The target was a CheW-like domain-containing protein from Desulfitobacteriaceae, and the binder was a 71-residue minibinder. All structures and binding effects described here were computed, and none was measured.

Target sequence: MKQYIEFTLGHESYAIGIGYVREIIKPIKITKLVGAPEFIKGVSKVRNEVITIIDLHQKFNIDSAFCETGESRIIILDFNSENVGLIVDNVVEILESENLESLSSIIHFEIISEIVKLEDRIIPIMNLERLFSNEVTQWLNSE

Starting binder sequence: MTLLEEMREALKSKGGAITFTTDKNPGLRYKAQRDPEDGNIYLLITKISDPKGRIDEWYRYKTVEEVEARV

Modelled complex:
């Protein structure tokens, strides 16, 4: 049995493996960085850490830009010792499933490599290795 | 028995869990569980008023003392 955190971008659901999630917090001030790519929303200070906030709305072709509401959350990740968080429109629930399917490599979304099949819906699983394999990792490492 | 003592007892075993509220935040429900596979303690916070029981906040900790500090 594998567990995932379900979240939304716009009204579309996605999932991330629970082992990659350090914290889910309410939004705090995000300081924009001059010259950062569009998917870098900025940085936030969480206790004694500076967390880079990533916004995937544009990359996933969500019709509207991110608009913070009382439902918005930041998912702080535990991946490769990176201090990174995802800003999302809503966090839904913990999913438990053994029904995983790999997507074909010809699917345009490089970040989505698997899906969770539930009785009445299909939820794409975000692959963090693919998310951080190129643009994000290059920017974080450029100092 | 204090909340800390109750948490230590409930969470010393793999899969052990405790659900509680606090006077400090009476509208929130807390569930702390020691994961049976990775040994971390996961703290789920939900709003009692939310009929869907959606995740309000979520934290991963190594120790009960860290959970106590959050709540």
């Amino acid at each position: 049995m594998k567990q995932y955190i379900e979240f939304t971008l716009g009204h579309e659901s996605y999932a991330i493996g629970i082992g990659y999630v350090r914290e889910i917090i309410k939004p705090i001030k995000i300081t924009k960085l001059v010259g950062a790519p569009e998917f870098i929303k900025g940085v936030s200070k969480v206790r004694n850490e500076v967390i880079t906030i990533i916004d995937l709305h544009q990359k996933f072709n969500i019709d509207s830009a991110f608009c913070e509401t009382g439902e918005s959350r930041i998912i702080i990740l535990d991946f490769n010792s990176e201090n990174v968080g995802l800003i999302v429109d809503n966090v839904v629930e913990i999913l438990e499933s053994e029904n995983l399917e790999s997507l074909s490599s010809i699917i345009h979304f490089e970040i989505i490599s698997e899906i969770v099949k539930l009785e009445d819906r299909i939820i794409p699983i975000m692959n963090l290795e693919r998310l951080f394999s190129n643009e994000v990792t290059q920017w974080l490492n450029s100092e | 028995m204090t909340l800390l003592e109750e948490m230590r007892e409930a969470l010393k075993s793999k899969g052990g869990a405790i659900t509680f509220t606090t006077d400090k935040n009476p509208g929130l429900r807390y569930k702390a569980q020691r994961d049976p596979e990775d040994g971390n303690i996961y703290l789920l916070i939900t709003k009692i008023s939310d009929p869907k029981g959606r995740i309000d906040e979520w934290y991963r900790y190594k120790t009960v003392e860290e959970v106590e500090a959050r709540v």

The site centred on the target strand running from R22 to I25. In the starting design, the binder's fourth strand paired with it through backbone hydrogen bonds, from W58 to target I24 and from R60 to target R22. Binder I55, in the preceding loop, lay against target V91 and E93. Salt bridges joined binder R54 to target E71, binder D56 to target K26 and R73, and binder R60 to target D78. Each mutation was made on the baseline, meaning the best design up to that point.

## Design 1: I to Y at position 55

Following the mutation of I to Y at position 55, the complex showed severely impaired predicted binding. Binder I55 had packed against target V91 and E93 and formed a backbone hydrogen bond with V92. The tyrosine variant could not be placed reliably on the target. A long aromatic ring may have been a poor fit for a spot that suited a compact, branched side chain.

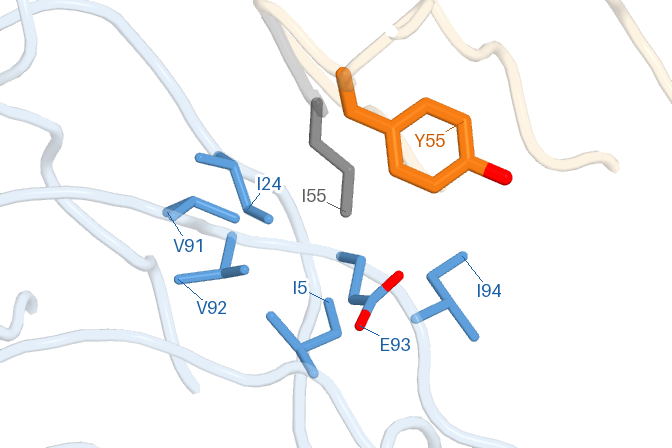
I to Y at position 55 near target V91, V92 and E93, with the old side chain in gray, the new one in orange and target residues in blue. Only one of the repeated predictions is pictured each time, with dashes for its possible hydrogen bonds; some don't hold up in repeat predictions, and the text doesn't count them.

## Design 2: E to F at position 57

Set against the baseline, the variant with E to F at position 57 was a weaker predicted binder. The glutamate had only grazed target I24, I25 and K26, whereas phenylalanine packed on I25 and K26. However, binder D56 lost its salt bridge to target K26, and binder Y59 lost contact with target I25. The ring seemed to gain its contacts at its neighbours' expense.

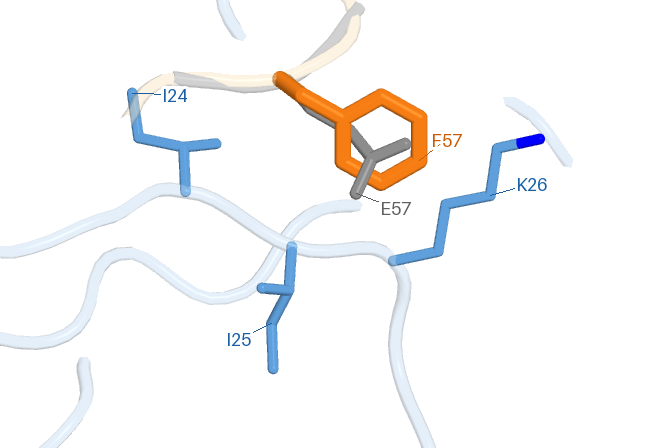
E to F at position 57, with target I24, I25 and K26.

## Design 3: I to E at position 55

I to E at position 55 sent predicted binding sharply down from the baseline. No dependable binding arrangement emerged. The mutation put a negative charge where isoleucine had rested against the target's nonpolar V91 and acidic E93, and both were probably poor company for it.

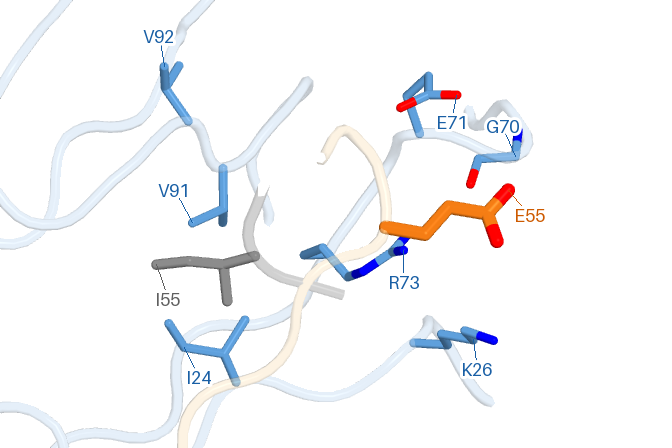
I to E at position 55, overlaid on the earlier design's pose, with target residues including I24, V91 and V92.

## Design 4: Y to W at position 59

The takeaway for Y to W at position 59 was that predicted binding improved. Tryptophan kept the tyrosine's packing on target E23 and I25 and also reached R47. Its broader ring plausibly covered more of these side chains, whose carbon stretches offer packing surface even when their tips are charged. Binder I55 gained contact with target I24 and I94, while losing its contact with E93 and its backbone bond to V92. This design became the baseline.

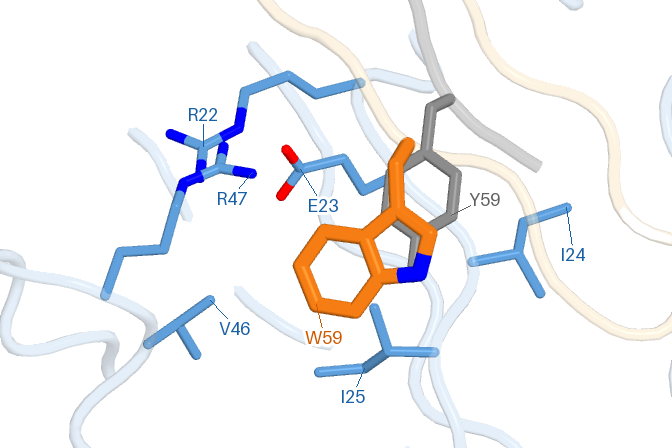
Y to W at position 59, with target residues including E23, I25 and R47.

## Design 5: D to F at position 56

With D to F at position 56, computed affinity was lower than the baseline's. Phenylalanine packed on target K26 and R73 and kept the backbone hydrogen bond to R73, but could not replace the aspartate's salt bridges to both. This basic patch apparently valued an opposite charge over nonpolar bulk.

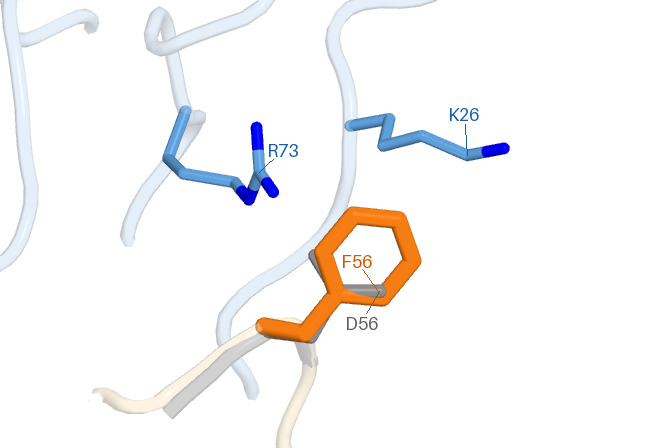
D to F at position 56, with target K26 and R73.

## Design 6: W to N at position 59

As modelled, W to N at position 59 greatly lowered affinity. Asparagine only skimmed the target strand from E23 to I25, giving up the tryptophan's packing on E23, I25 and R47. Binder R60 also lost its backbone hydrogen bonds to target E23 and R47. A small polar group was evidently a poor substitute for the broad ring.

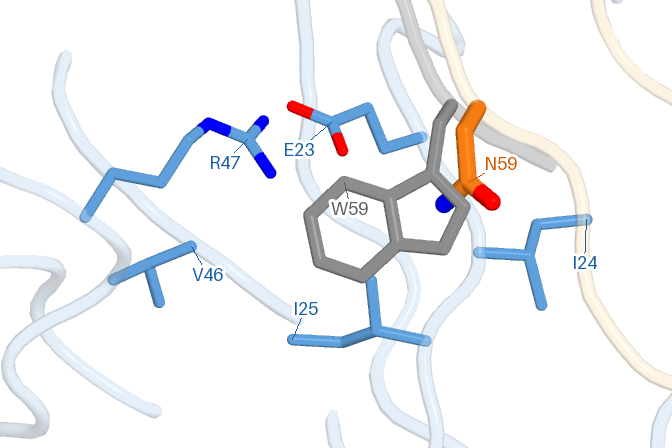
W to N at position 59, with target residues including E23, I25 and R47.

## Design 7: R to Y at position 60

After R to Y at position 60, the complex showed impaired predicted binding. Tyrosine preserved the packing on target R22 and E23 and removed a positive charge from beside R22. It also forfeited the salt bridge to target D78 and the backbone hydrogen bond to E23. The arginine's polar interactions seemed to be worth more than any repulsion it caused.

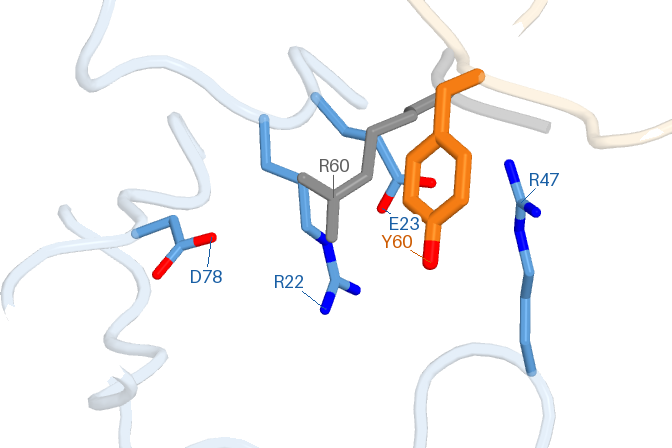
R to Y at position 60, with target R22, E23, R47 and D78.

## Design 8: W to A at position 59

The variant with W to A at position 59 was predicted to be a weaker binder than the baseline. Alanine still touched target E23 but could not reach I25 or R47, which again pointed to the value of a large ring. The penalty was milder than with asparagine, so size was not the whole explanation. Alanine may have been easier to accommodate because it brought no polar group needing a partner.

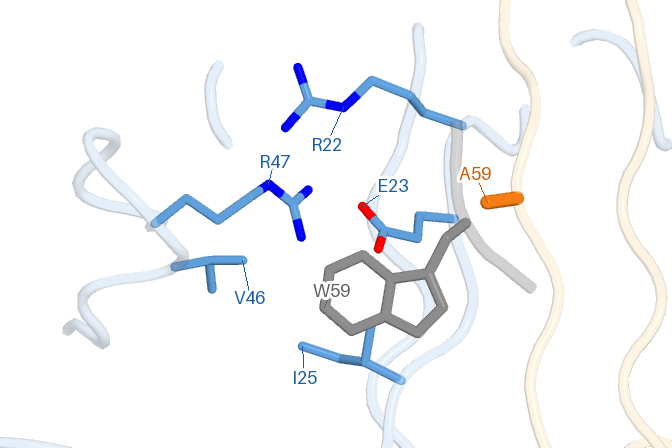
W to A at position 59, with target residues including E23, I25 and R47.

## Design 9: Y to W at position 61

Y to W at position 61 brought predicted binding down relative to the baseline. Tryptophan packed against target R47, which the tyrosine had only brushed, but binder R60 lost its backbone hydrogen bond to that same arginine. The added packing may have come at the cost of a more useful polar contact.

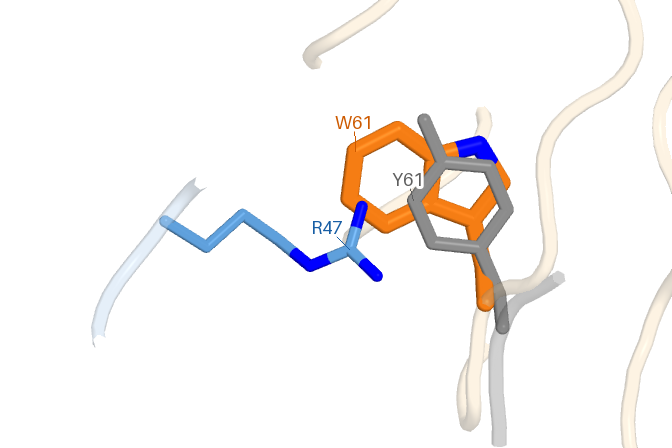
Y to W at position 61, with target R47.

## Design 10: Y to F at position 42

For Y to F at position 42, the computed result was that binding deteriorated. The tyrosine, on the binder's third strand, had made glancing contact with target R22, and phenylalanine had no consistent partner. Binder W58 and R60 each lost an interaction with target E23. The shorter reach or the missing polar group may have mattered, though so faint an original contact left the cause uncertain.

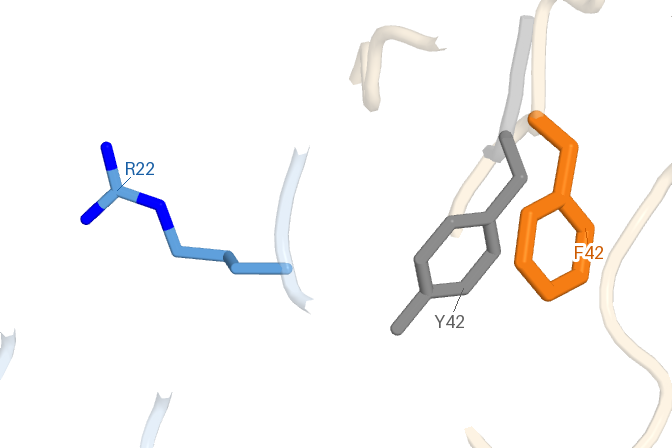
Y to F at position 42, with target R22.

## Design 11: Y to Q at position 61

With Y to Q at position 61, predicted affinity fell below the baseline's. Glutamine made no lasting contact with the target, and binder R70 came close to the like charge of target R47. As with tryptophan here, binder R60 lost its backbone hydrogen bond to target R47. This suggested that the tyrosine helped indirectly, by preserving the local arrangement.

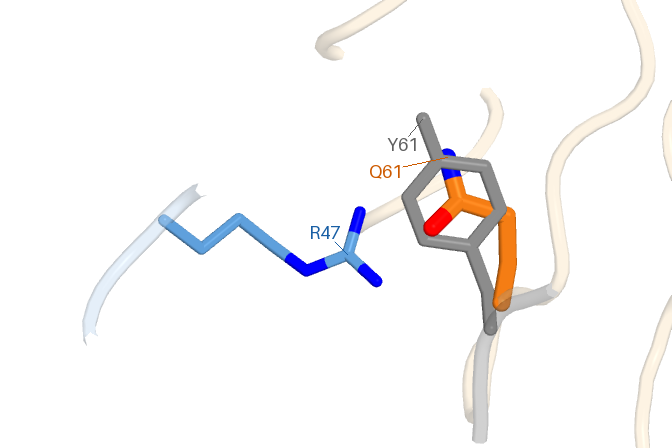
Y to Q at position 61, with target R47.

## Design 12: E to D at position 57

According to the prediction, E to D at position 57 lowered affinity drastically. The glutamate had packed on target K26 in this baseline, and the aspartate variant had no well-defined position on the target. The charge was unchanged, and one lost contact hardly explained so large a drop. Aspartate's shorter reach and lower preference for strands may both have contributed.

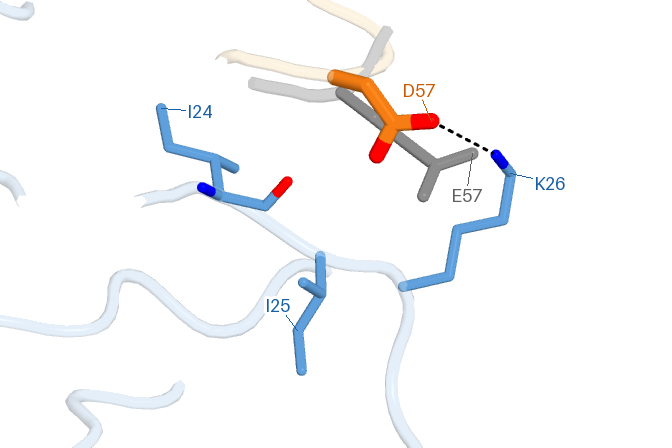
E to D at position 57, with target I24, I25 and K26.

## Design 13: I to G at position 55

Following I to G at position 55, predicted binding was heavily impaired. In this baseline, the isoleucine had packed on target I24 and I94. Without a side chain there, no trustworthy complex was obtained. Glycine presumably removed a hydrophobic anchor and loosened the binder's loop as well.

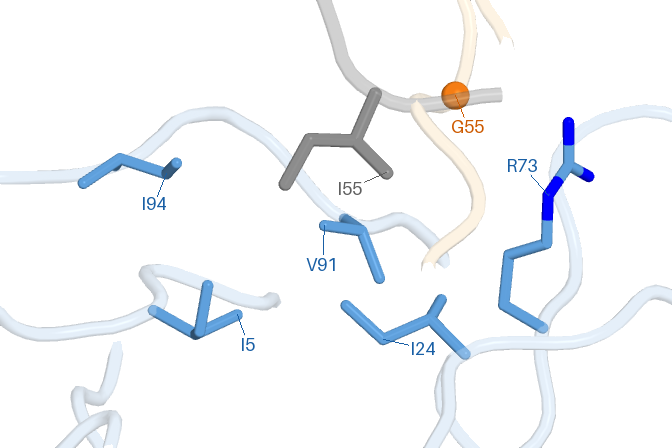
I to G at position 55, overlaid on the earlier design's pose, with target residues including I24, V91 and I94.

## Design 14: W to I at position 58

Compared with the baseline, the variant with W to I at position 58 was a weaker predicted binder. Isoleucine kept the packing and backbone bond with target I24 and gained I5, but lost the tryptophan's contacts with I18 and E23. The binder shifted, bringing its Y42 onto target I18 and pulling its I55 off target I24 and I94. The branched side chain probably covered too little of this largely hydrophobic patch.

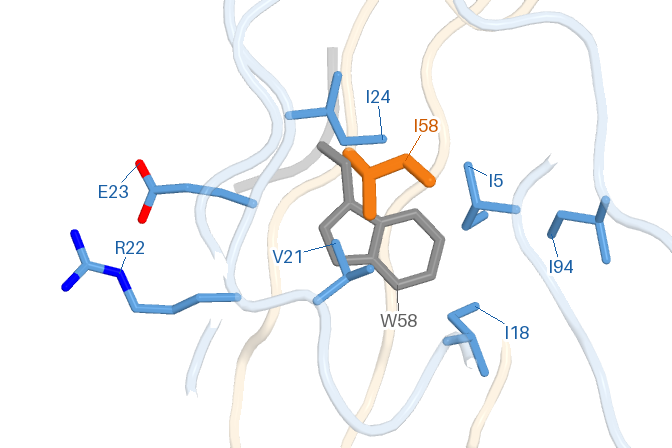
W to I at position 58, with target residues including I5, I18, E23 and I24.

## Design 15: W to F at position 58

W to F at position 58 moved predicted binding up from the baseline. Phenylalanine retained the contacts with target I18, E23 and I24, including the backbone bond, and added I5, V21 and R22. The single ring seemed to settle in better than tryptophan while covering more than isoleucine.

The binder shifted here too, and its I55 again left target I24 and I94, this time gaining a backbone bond with V91. Binder Y42 met target I18, and binder L44 met target I94. This design became the baseline, carrying F58 and W59.

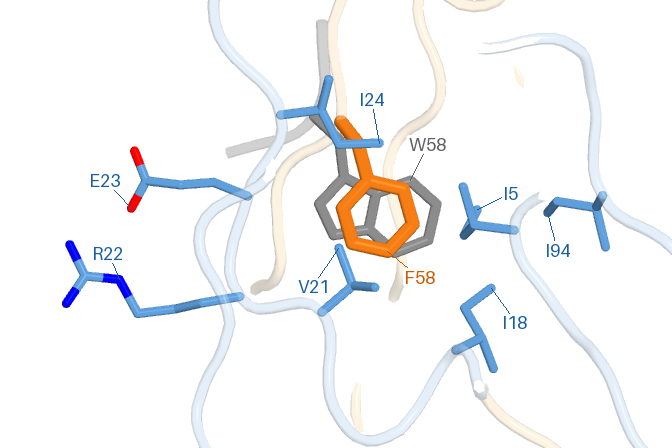
W to F at position 58, with target residues including I5, I18, V21 and I24.

## Design 16: I to A at position 55

The upshot of I to A at position 55 was that predicted binding deteriorated sharply. Alanine still touched target V91, but lost the isoleucine's backbone bond to it and the packing on E93. Being nonpolar was apparently not enough without the bulk to hold the loop in place.

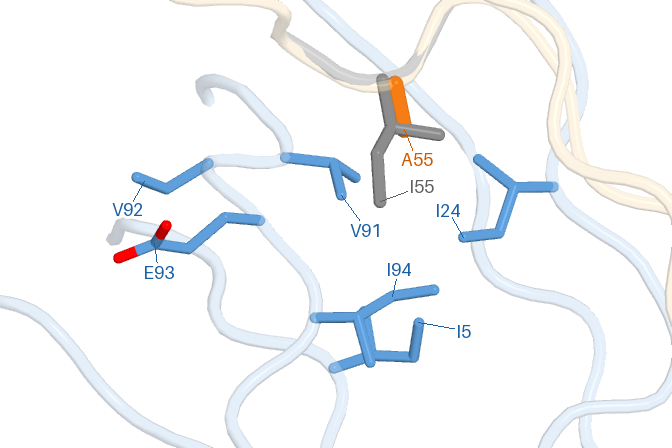
I to A at position 55, with target residues including V91, V92 and E93.

## Design 17: I to D at position 55

With I to D at position 55, computed affinity was far lower than the baseline's. The isoleucine's hold on target V91 and E93 gave way to an uncertain placement of the whole binder. Like glutamate, aspartate probably suffered from bringing a negative charge to a mostly nonpolar spot bordered by an acid.

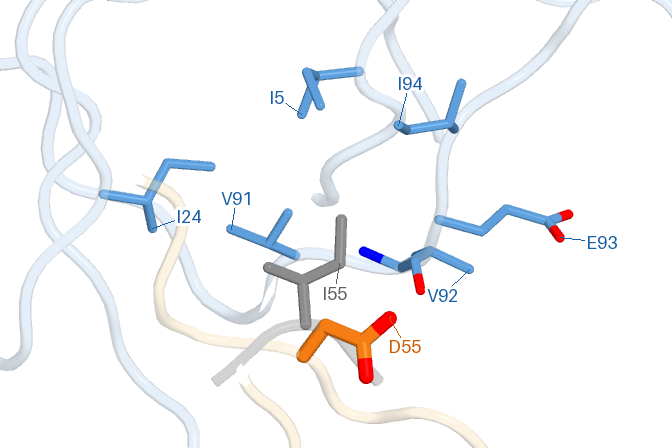
I to D at position 55, overlaid on the earlier design's pose, with target residues including V91, V92 and E93.

## Design 18: R to E at position 60

In the model, R to E at position 60 cut affinity severely. In this baseline, the arginine had hydrogen-bonded to the backbone of target I18 and V21. The glutamate variant yielded no credible complex. Glutamate cannot donate hydrogen bonds to backbone carbonyls, and target D78 may have repelled it. Together with the tyrosine result, this argued for a long, positively charged donor.

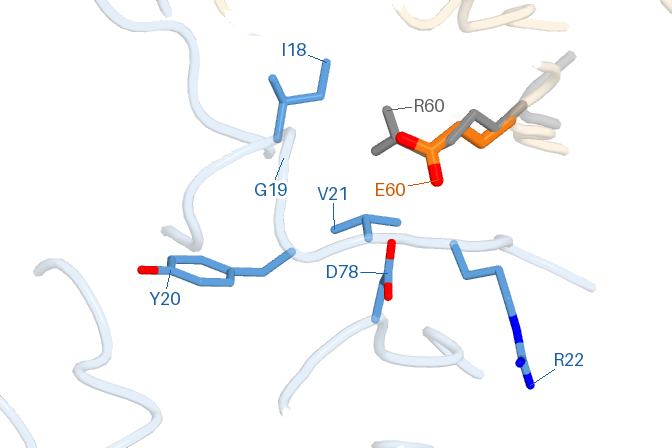
R to E at position 60, with target residues including I18, V21 and D78.

## Design 19: Y to W at position 42

Following Y to W at position 42, the complex showed improved predicted binding. The tyrosine had packed on target I18, and tryptophan spanned both I18 and I94. Binder I55 gained packing on target V92, and binder R60 gained a backbone bond with target R22. The larger ring likely extended the hydrophobic cover, consistent with the smaller phenylalanine faring worse on an earlier baseline. The mutation was kept.

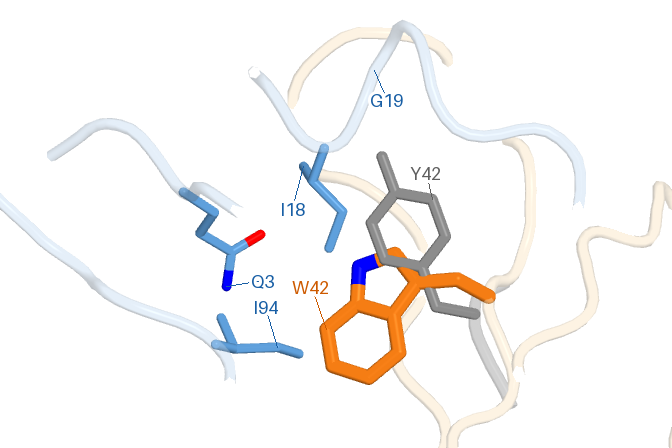
Y to W at position 42, with target Q3, I18, G19 and I94.

## The resulting design

Design 19 was the best overall. It combined Y to W at position 59, W to F at position 58 and Y to W at position 42. Its interface was modelled with confidence, and its predicted binding was far better than that of the starting design.

Final binder sequence: MTLLEEMREALKSKGGAITFTTDKNPGLRYKAQRDPEDGNIWLLITKISDPKGRIDEFWRYKTVEEVEARV

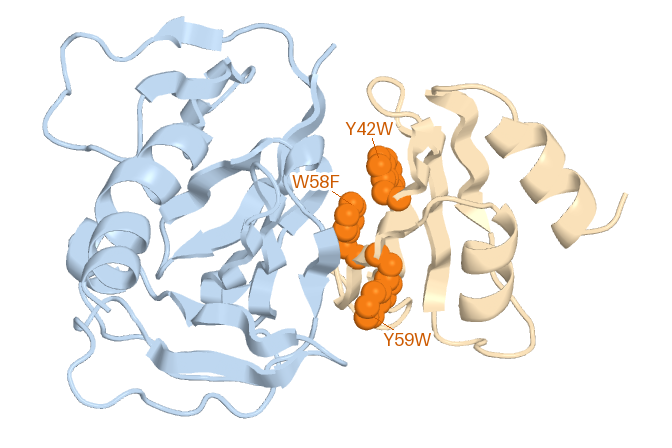
The whole final complex, with the target in pale blue, the binder in pale orange and the side chains that differ from the start as orange spheres.

## What the target wants

The predictions favored a binder strand paired with the target's backbone at R22 and I24, with well-fitted aromatic rings around it. Binder position 58 did best with phenylalanine, nestled among target I5, I18, V21 and I24. Position 59 did best with tryptophan across target E23 and I25, and position 42 with tryptophan across target I18 and I94. Position 55 needed its medium-sized, branched isoleucine against target V91 to E93. Every replacement tried there was heavily penalized, although close relatives such as valine and leucine went untested.

Around this core, the predictions favored aspartate at binder position 56 for target K26 and R73, and glutamate at 57, which ended in a salt bridge with target K26. They also favored arginine at 60, donating hydrogen bonds to the target backbone, and the original tyrosine at 61.

The changes to avoid were acids at binder positions 55 and 60, tiny side chains or tyrosine at 55, small side chains at 59, and a shortened acid at 57. Aromatic rings at 56, 57 and 60, and a larger ring at 61, all packed against the target yet lowered predicted binding. Added packing was not favored where it cost a salt bridge or hydrogen bond at those positions or their neighbours.